Side-chain substitutions in a minibinder against a Streptomyces GntR family regulator

The target is a GntR family transcriptional regulator from Streptomyces, or possibly one domain of it: MAYRSSGAGYADVAGHFRARIEDGELAPGDALPSVQEIREQFGVSAKTVSRALGVLKTEGLVVARGALGTVVAEPQTVTSGVDRLPRLARTGRRYGHGEDSTGHRVLFRSAHDPKICRALDVEPGEEVVVRIRTFRQHGRPTSVGVSVYPPRTWSEVSELASEERMNGYFGTVYTERTGREVSAGKRVGYLRLASKDELDALEIRVPDVTPVTVFVTEVVFHDEDGPVAYWEDVYAPDAKIPLPNGE

The starting design is a helical minibinder of 91 residues: SFWEFLQGAIALSQTLMINDEAAADRAENDPDDDDGEERAARIRQTASENAQEFLRIMNGIIEAYDDGDEEAYQAGVDELAAHFKKVIASQ

Predicted structure:
């Protein structure tokens, strides 16, 4: 009887290498083992290995390099907050290869910014939870992530008000506790000048008083009754990012 | 690509702003210019106004791109070119 019992297949092989790439054990440019070595390691057919590698190529994690075989791909773009959600759902991991975050802060603020008040359908003066962090690629700052939650959300997901990092996507916990599904609205992009705090977080050094332009994306999340979160990503000027319409 | 266009426009705008700050710095530190501080303030104010105009034009281009509005996109690109020509000439 074949020992390719119950779960051993291309998805298991792909998952193994995906995890090692996303954990950084396999770095950009590193070669994966040969097809024959993978076959032997997992006890699967060459066809199964080829399909697993095909999945990784489709995901942009590896690339064929001729005589060098299959190698880990270079990172293609800096990831926005919402772009991390499919990875989180698929793998349980928020960050890709070489990606990390620092400077986590959680703040209670009275909402006064008209944009935030309109986006979250809150009255001026209502308390919102603000979560801030700096994303990094290979140790270098690439973006500042800001998320804002109205009372209807942080009252249901009290973890949002904690200084601890979230173990997962807030929407999962919100849906579990309320029965309401959460969806991301349209991602909008624009330019503005960086704040001093953003320059510090992105480690951008310019002569005093010199303006610096940043690219910003924002998304409002909704349930069936209205907005539940506002997410903003502020990108360093030299970061490559996808634009809201998928380019 | 559009991303390359966007990055290039940001880089040029940033270079022009750095040049303006250098000129303002020279003006306020010129021992032979009694009005150097006032002139530096005017340079910085103009640089700020140019930066805001750059943002307005670029955000119009981004919106046209997102909407697939080729006519508005091209009009924005033409306006950006005119903006940069004006700013460069003033330096």
């Amino acid at each position: 009887m074949a020992y390719r019992s119950s779960g051993a297949g291309y998805a298991d092989v792909a998952g193994h290498f995906r995890a090692r790439i996303e954990d950084g054990e396999l770095a950009p440019g590193d070669a994966l083992p040969s097809v024959q070595e993978i076959r032997e390691q997992f006890g699967v057919s060459a066809k199964t290995v080829s399909r697993a590698l095909g999945v990784l190529k489709t995901e942009g994690l590896v690339v064929a390099r001729g005589a060098l075989g299959t190698v880990v791909a270079e990172p293609q773009t800096v990831t926005s907050g919402v772009d991390r959600l499919p990875r989180l759902a698929r793998t349980g991991r928020r960050y890709g290869h070489g990606e990390d975050s620092t400077g986590h802060r959680v703040l209670f603020r009275s909402a006064h910014d008209p944009k935030i008040c309109r986006a979250l359908d809150v009255e001026p003066g209502e308390e919102v939870v603000v979560r801030i962090r700096t994303f990094r690629q290979h140790g270098r700052p690439t973006s500042v992530g800001v998320s804002v939650y109205p009372p209807r959300t942080w009252s249901e997901v009290s973890e949002l008000a904690s200084e601890e990092r979230m173990n997962g996507y807030f929407g999962t916990v919100y849906t579990e506790r309320t029965g309401r599904e959460v969806s991301a609205g349209k991602r909008v992009g624009y330019l503005r000048l960086a704040s001093k705090d953003e320059l510090d977080a992105l480690e951008i050094r310019v002569p005093d008083v010199t303006p610096v332009t940043v690219f910003v994306t924002e998304v409002v999340f909704h349930d069936e009754d209205g907005p539940v979160a506002y997410w903003e990503d502020v990108y360093a000027p030299d970061a490559k990012i996808p634009l809201p319409n998928g380019e | 690509s559009f991303w390359e266009f966007l990055q290039g426009a940001i880089a040029l705008s940033q270079t022009l702003m750095i040049n303006d700050e250098a000129a303002a710095d020279r003006a306020e530190n010129d021992p032979d210019d009694d009005d150097g501080e006032e002139r530096a303030a005017r340079i910085r104010q103009t640089a700020s106004e140019n930066a805001q105009e750059f943002l307005r034009i670029m955000n119009g281009i981004i919106e046209a791109y997102d909407d697939g509005d080729e006519e508005a996109y091209q009009a924005g690109v033409d306006e950006l070119a005119a903006h940069f020509k004006k700013v460069i000439a003033s330096q």

The site consists of strands and loops between target residues 189 and 247. The binder's first helix lays Phe2, Trp3, Leu6, Ile10 and Met17 along a largely nonpolar surface that includes the target's Leu243, Ile241, Phe215, Leu191 and Pro211. Its second helix covers the target strand from Tyr190 to Leu193. Every structure and binding effect described here is computed, not measured. Each mutant is made from the best design so far, called the working design, and compared with it.

W3L and D25K together are predicted to strengthen binding. In the first helix, Trp3 lies against the target's Ala239, Lys240 and Ile241, while the smaller leucine rests on Ile241. Neither residue at binder position 25 holds a steady contact. Leucine may fit more easily, or the charge reversal may help, but their effects cannot be separated. Both enter the working design.

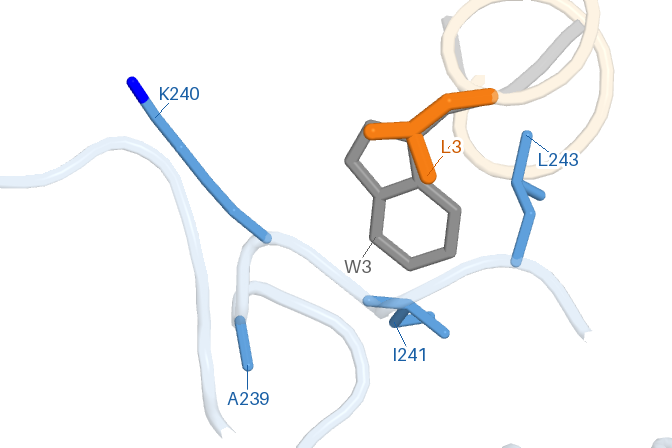
W3L beside target Ala239, Lys240, Ile241 and Leu243, with the old side chain gray, the new one orange and the target's residues blue. Each close-up shows one of several predicted models, with close polar atoms joined by dashes; a bond that most other predictions lack is treated as absent in the text.

With L3V and M58W, the modelled interaction gets weaker. Val3 meets the target's Leu243 in place of Ile241, and Trp58, in the second helix, touches Leu191 as methionine does. Valine's shorter reach or tryptophan's bulk could be responsible, and neither is kept.

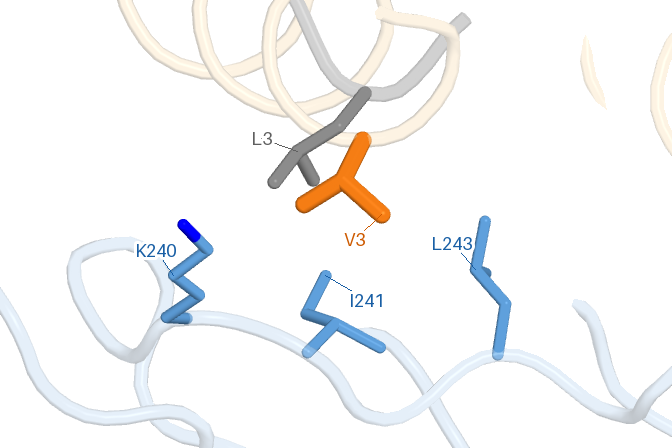
L3V with target Lys240, Ile241 and Leu243.

D66A leaves predicted binding about the same. Asp66 in the second helix lies against the target's Pro244, whereas alanine only grazes Asn245. The carboxylate seems to add little here, and the working design stays as it is.

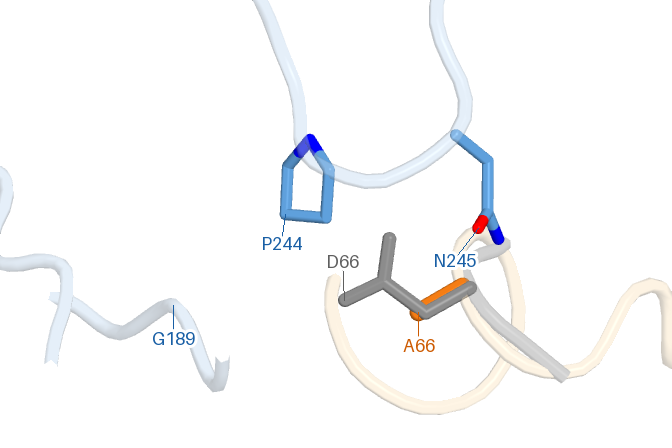
D66A near target Gly189, Pro244 and Asn245.

The calculation is indifferent to M58S. The small, polar serine gives up most of methionine's contact with target Leu191, and binder Leu6 also leaves that residue, while Lys25 gains a salt bridge to target Asp208. Either these shifts cancel or Met58 contributes little. Methionine stays.

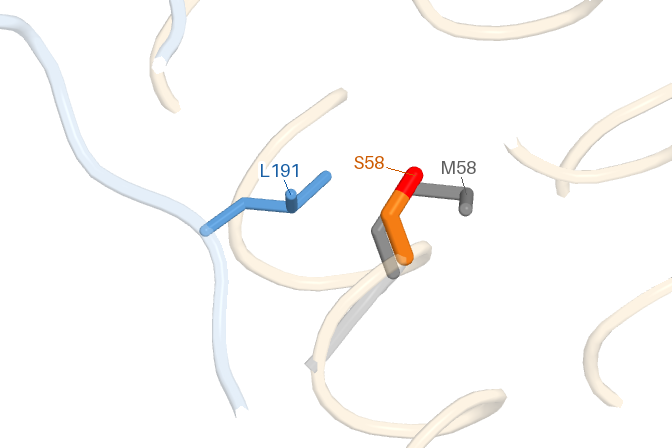
M58S beside target Leu191.

L55E brings a large predicted loss. Leu55, in the second helix, covers the target's Leu191, Arg192 and Leu193. Glutamate keeps the latter two but loses Leu191, and the binder's Leu6 and Ile10 come away from Leu191 and Thr213 respectively, though Ile10 picks up Pro237. The likely cost is a charge placed among nonpolar side chains, which even a neighboring arginine does not repay. Leu55 is retained.

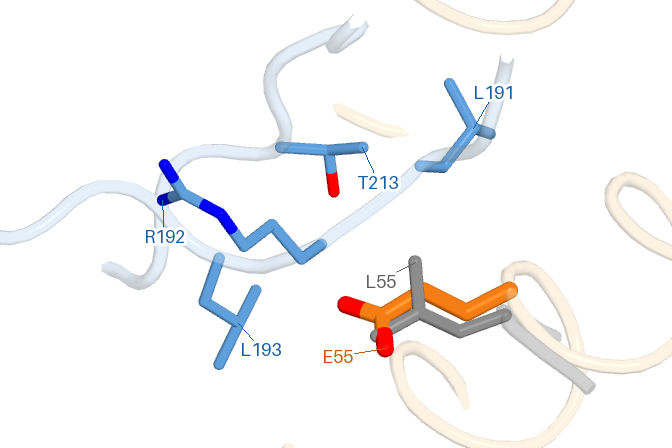
L55E with target Leu191, Arg192, Leu193 and Thr213.

The modelled interaction gets stronger with A22L. Ala22 in the first helix has no lasting contact, but leucine reaches Pro207 in a target loop. Binder Glu21 also settles against that proline, Lys25 forms a salt bridge with Asp208, and Gln14 gains a hydrogen bond to the Thr213 backbone. A nonpolar side chain on the proline ring plausibly steadies this end of the helix. Leu22 is carried forward.

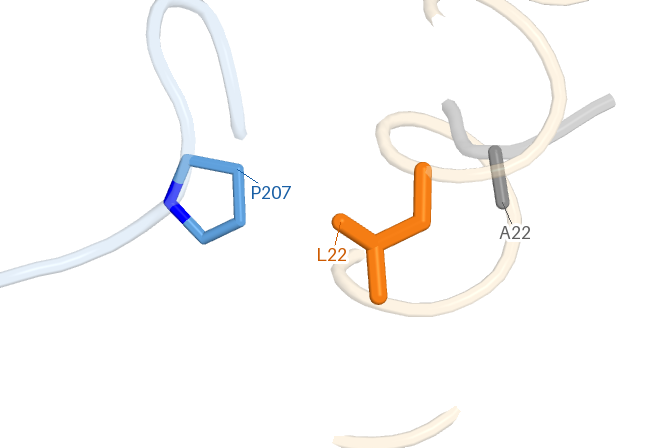
A22L beside target Pro207.

Q14N is favored by the calculation. Midway along the first helix, Gln14 hydrogen bonds to the target backbone at Pro211 and Thr213 and touches Val212. Asparagine, one methylene shorter, gives up the Pro211 bond, keeps the others and fits against Thr213. Elsewhere, binder Leu3 gains contact with Leu243, Gln7 with Ile241 and Phe54 with Thr213, suggesting that the shorter amide lets the binder sit more snugly. Asn14 joins the working design.

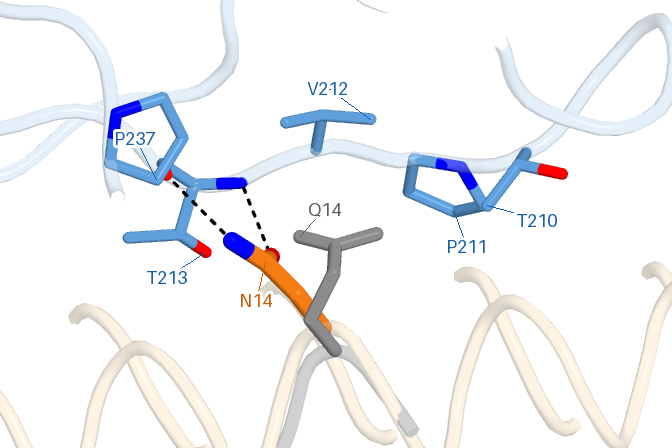
Q14N among target Pro211, Val212, Thr213 and Pro237.

E4N with I62V makes no clear difference to predicted binding. Position 4 in the first helix stays clear of the target. In the second, Ile62 rests on target Tyr190 and Leu191, while valine only skims Gly189 and Leu191, and Phe54 loses its Leu191 contact. The contacts do not explain why this looser packing is tolerated. Neither substitution is adopted.

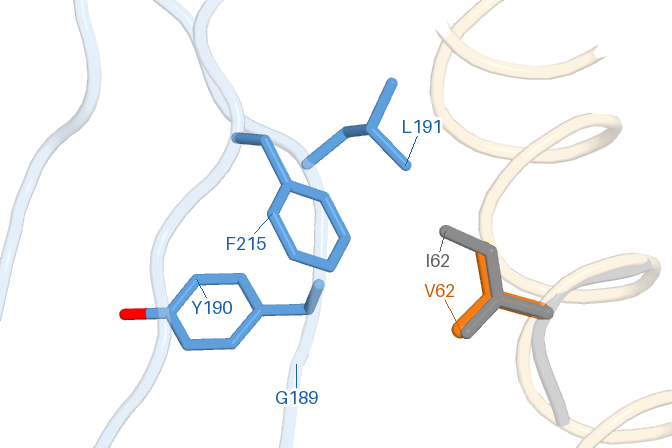
I62V with target Gly189, Tyr190, Leu191 and Phe215.

F54L is neutral in the calculation. Phe54 in the second helix spans the target's Leu191 and Thr213, and leucine reaches only Thr213. New contacts from binder Leu6 to Ile241 and from Ile10 to Pro237 may compensate. The ring appears dispensable, though it remains in the working design.

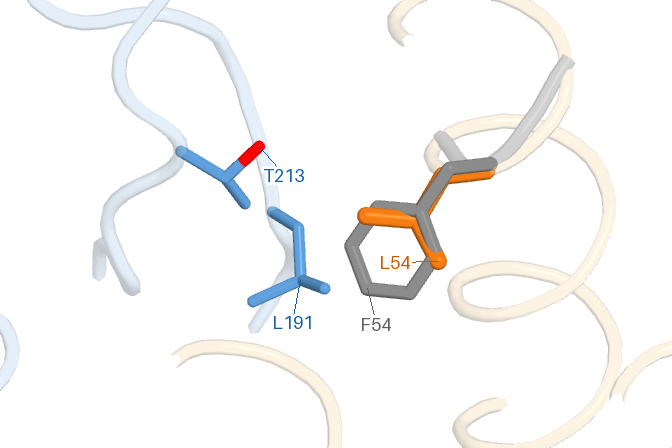
F54L beside target Leu191 and Thr213.

Predicted binding holds level with I10M. Methionine keeps isoleucine's contacts with target Leu191 and Thr213 and extends to Val214, Phe215 and Pro237. The binder's Phe2 backbone gains a hydrogen bond to Glu247, but Asn14 loses its packing against Thr213. Touching more of the target need not be an advantage, and Ile10 stays.

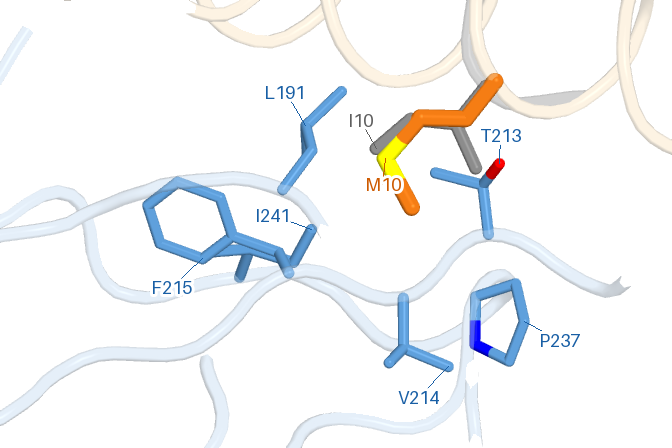
I10M among target Leu191, Thr213, Val214, Phe215 and Pro237.

Q7N and A75K give neither a predicted gain nor a loss. Gln7 hydrogen bonds to the target's Ala239 backbone and leans on Ile241, whereas the shorter asparagine scarcely reaches that loop. Position 75, in the third helix, is outside the interface with either residue. The Gln7 hydrogen bond therefore seems inessential. The pair is set aside.

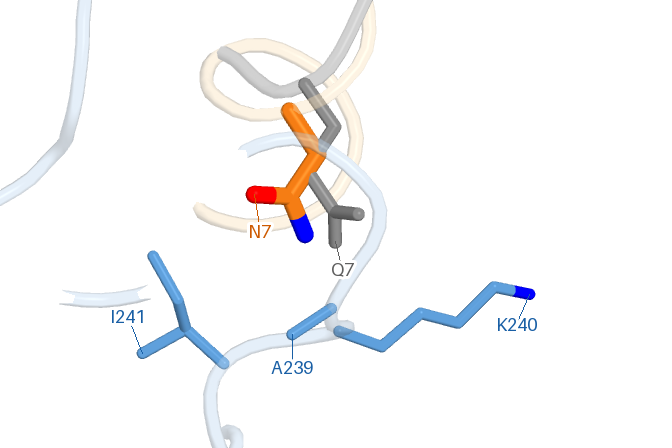
Q7N near target Ala239, Lys240 and Ile241.

With E21M, the modelled interaction is about as strong as before. Both side chains lie on the target's Pro207 and Val209. Methionine adds Thr210, but binder Ile18 loses Pro207, so one contact may simply replace another. Glu21 is kept.

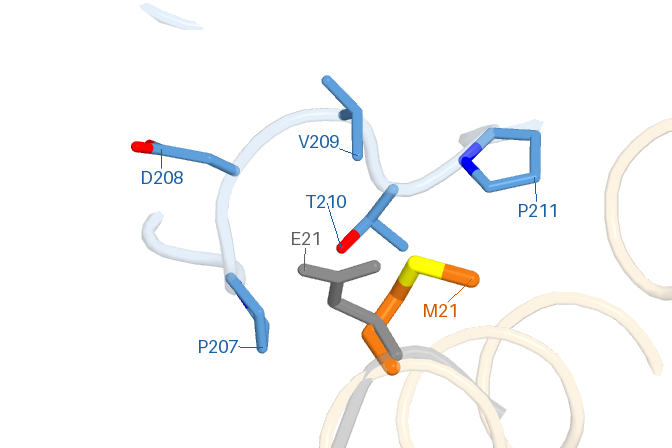
E21M along the target loop from Pro207 to Pro211.

Combining M58V and I62L has little computed effect. Val58 still touches target Leu191. Leu62 keeps Tyr190 and trades Leu191 for Phe215, while binder Leu6 gains Ile241. This stretch of the second helix apparently accepts different aliphatic shapes, and the working design is unchanged.

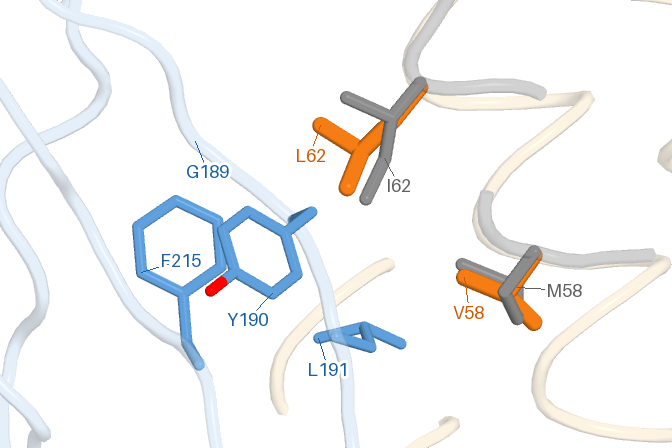
I62L and M58V with target Gly189, Tyr190, Leu191 and Phe215.

The mutant carrying L22D and F54W is predicted to bind about as well as the working design. Asp22 nearly loses the contact that leucine makes with target Pro207. Trp54 keeps phenylalanine's contacts with Leu191 and Thr213 and adds a hydrogen bond to Thr213. A gain at one position may mask a loss at the other, but neither substitution is tested alone, and neither is carried forward.

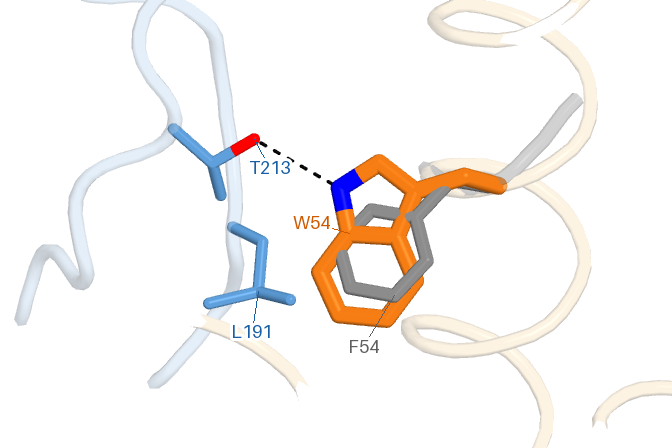
F54W beside target Leu191 and Thr213.

N14Q together with M17Q is predicted to weaken binding. Gln14 still touches target Val212 but lacks asparagine's packing and backbone hydrogen bond at Thr213. Gln17 stays on Pro211, with a more polar side chain than methionine. Binder Leu3 and Gln7 also lose contact with Lys240 and Ile241 respectively. This agrees with the earlier preference for Asn14, although M17Q may share the cost. Both are dropped.

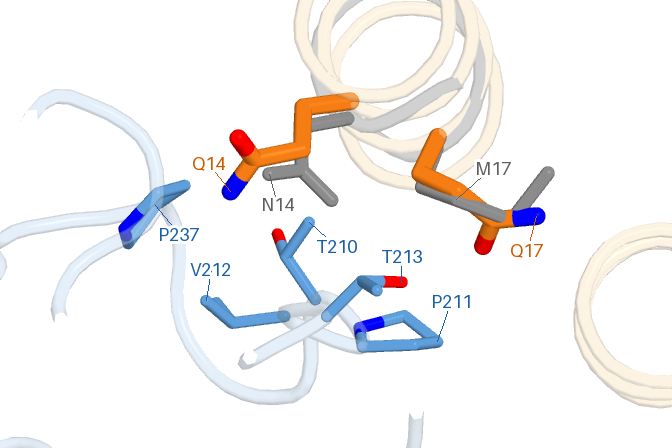
N14Q and M17Q near target Pro211, Val212 and Thr213, with the old binder laid onto the new pose.

E4R produces no appreciable change in predicted binding. Neither glutamate nor arginine engages the target steadily, which probably explains why reversing the charge matters so little. Binder Ile10 gains Pro237 as Gln7 loses Ile241. Glu4 remains.

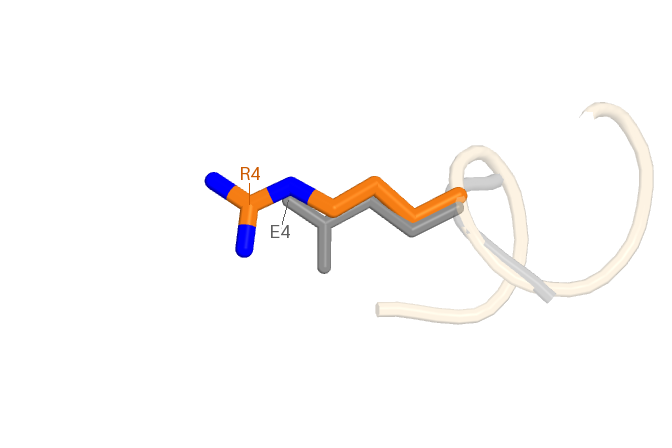
E4R, with no target residue close enough to be drawn.

The calculation treats I18V as an even exchange. In the first helix, isoleucine and valine both rest on the target's Val206 and Pro207, so the extra carbon seems unnecessary. The working design keeps Ile18.

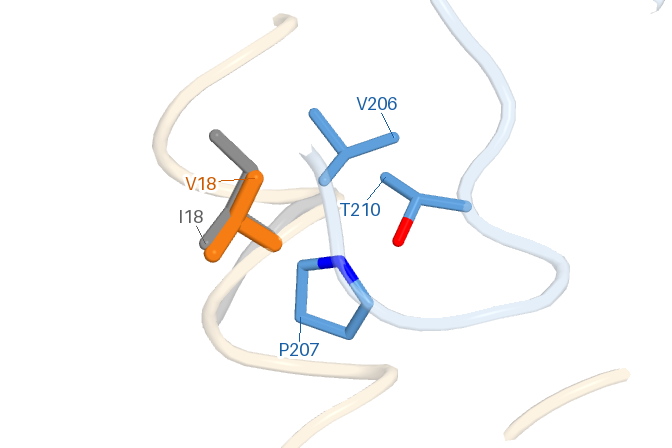
I18V with target Val206, Pro207 and Thr210.

E4Y and Q7R leave the modelled interaction at much the same strength. Tyr4, like glutamate, finds no steady partner. Arg7 keeps the hydrogen bond to the target's Ala239 backbone, adds one to the Asp238 backbone, and lies on Ala239 and Lys240 instead of Ile241. However, its positive charge sits close to that of Lys240, and binder Leu3 loses contact with this lysine, which may offset the new bond. Neither substitution is taken up.

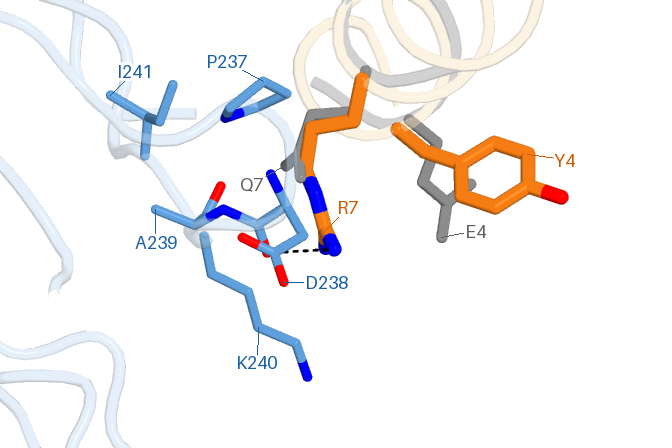
Q7R and E4Y with the target loop from Pro237 to Ile241.

The best design of the series carries W3L, Q14N, A22L and D25K, and shows a large predicted gain over the start, with a confidently modelled interface. Its sequence is: SFLEFLQGAIALSNTLMINDELAAKRAENDPDDDDGEERAARIRQTASENAQEFLRIMNGIIEAYDDGDEEAYQAGVDELAAHFKKVIASQ

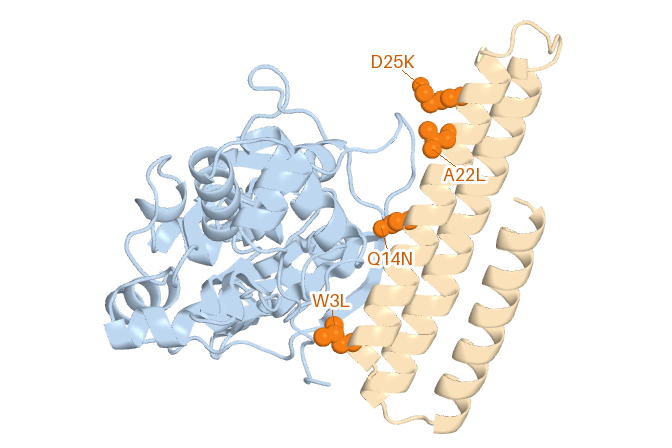
The whole final complex, with the target pale blue, the binder pale orange and the side chains that differ from the start as orange spheres.

Against this target, the predictions favor nonpolar cover for the strand around Leu191. The clearest case is binder position 55, where leucine is strongly preferred to glutamate. The binder's Leu6, Ile10, Phe54, Met58 and Ile62 complete that cover, and Asn59 hydrogen bonds to the Leu191 backbone. Positions 10, 54 and 62 tolerate other hydrophobic shapes, and 58 even accepts serine, while 6 and 59 are untested.

Along the first helix, the calculation favors a short amide, asparagine, at position 14 to meet the target's Thr213 backbone, and leucine over alanine at 22 to reach Pro207. Leu3, beside target Ile241 and Leu243, is favored in combination with Lys25. The substitutions tried at binder positions 4, 7, 18, 21, 66 and 75 offer no clear predicted advantage. The main thing to avoid is a negative charge at 55, followed by valine at 3 paired with tryptophan at 58, and glutamine at 14, whether alone or with glutamine at 17.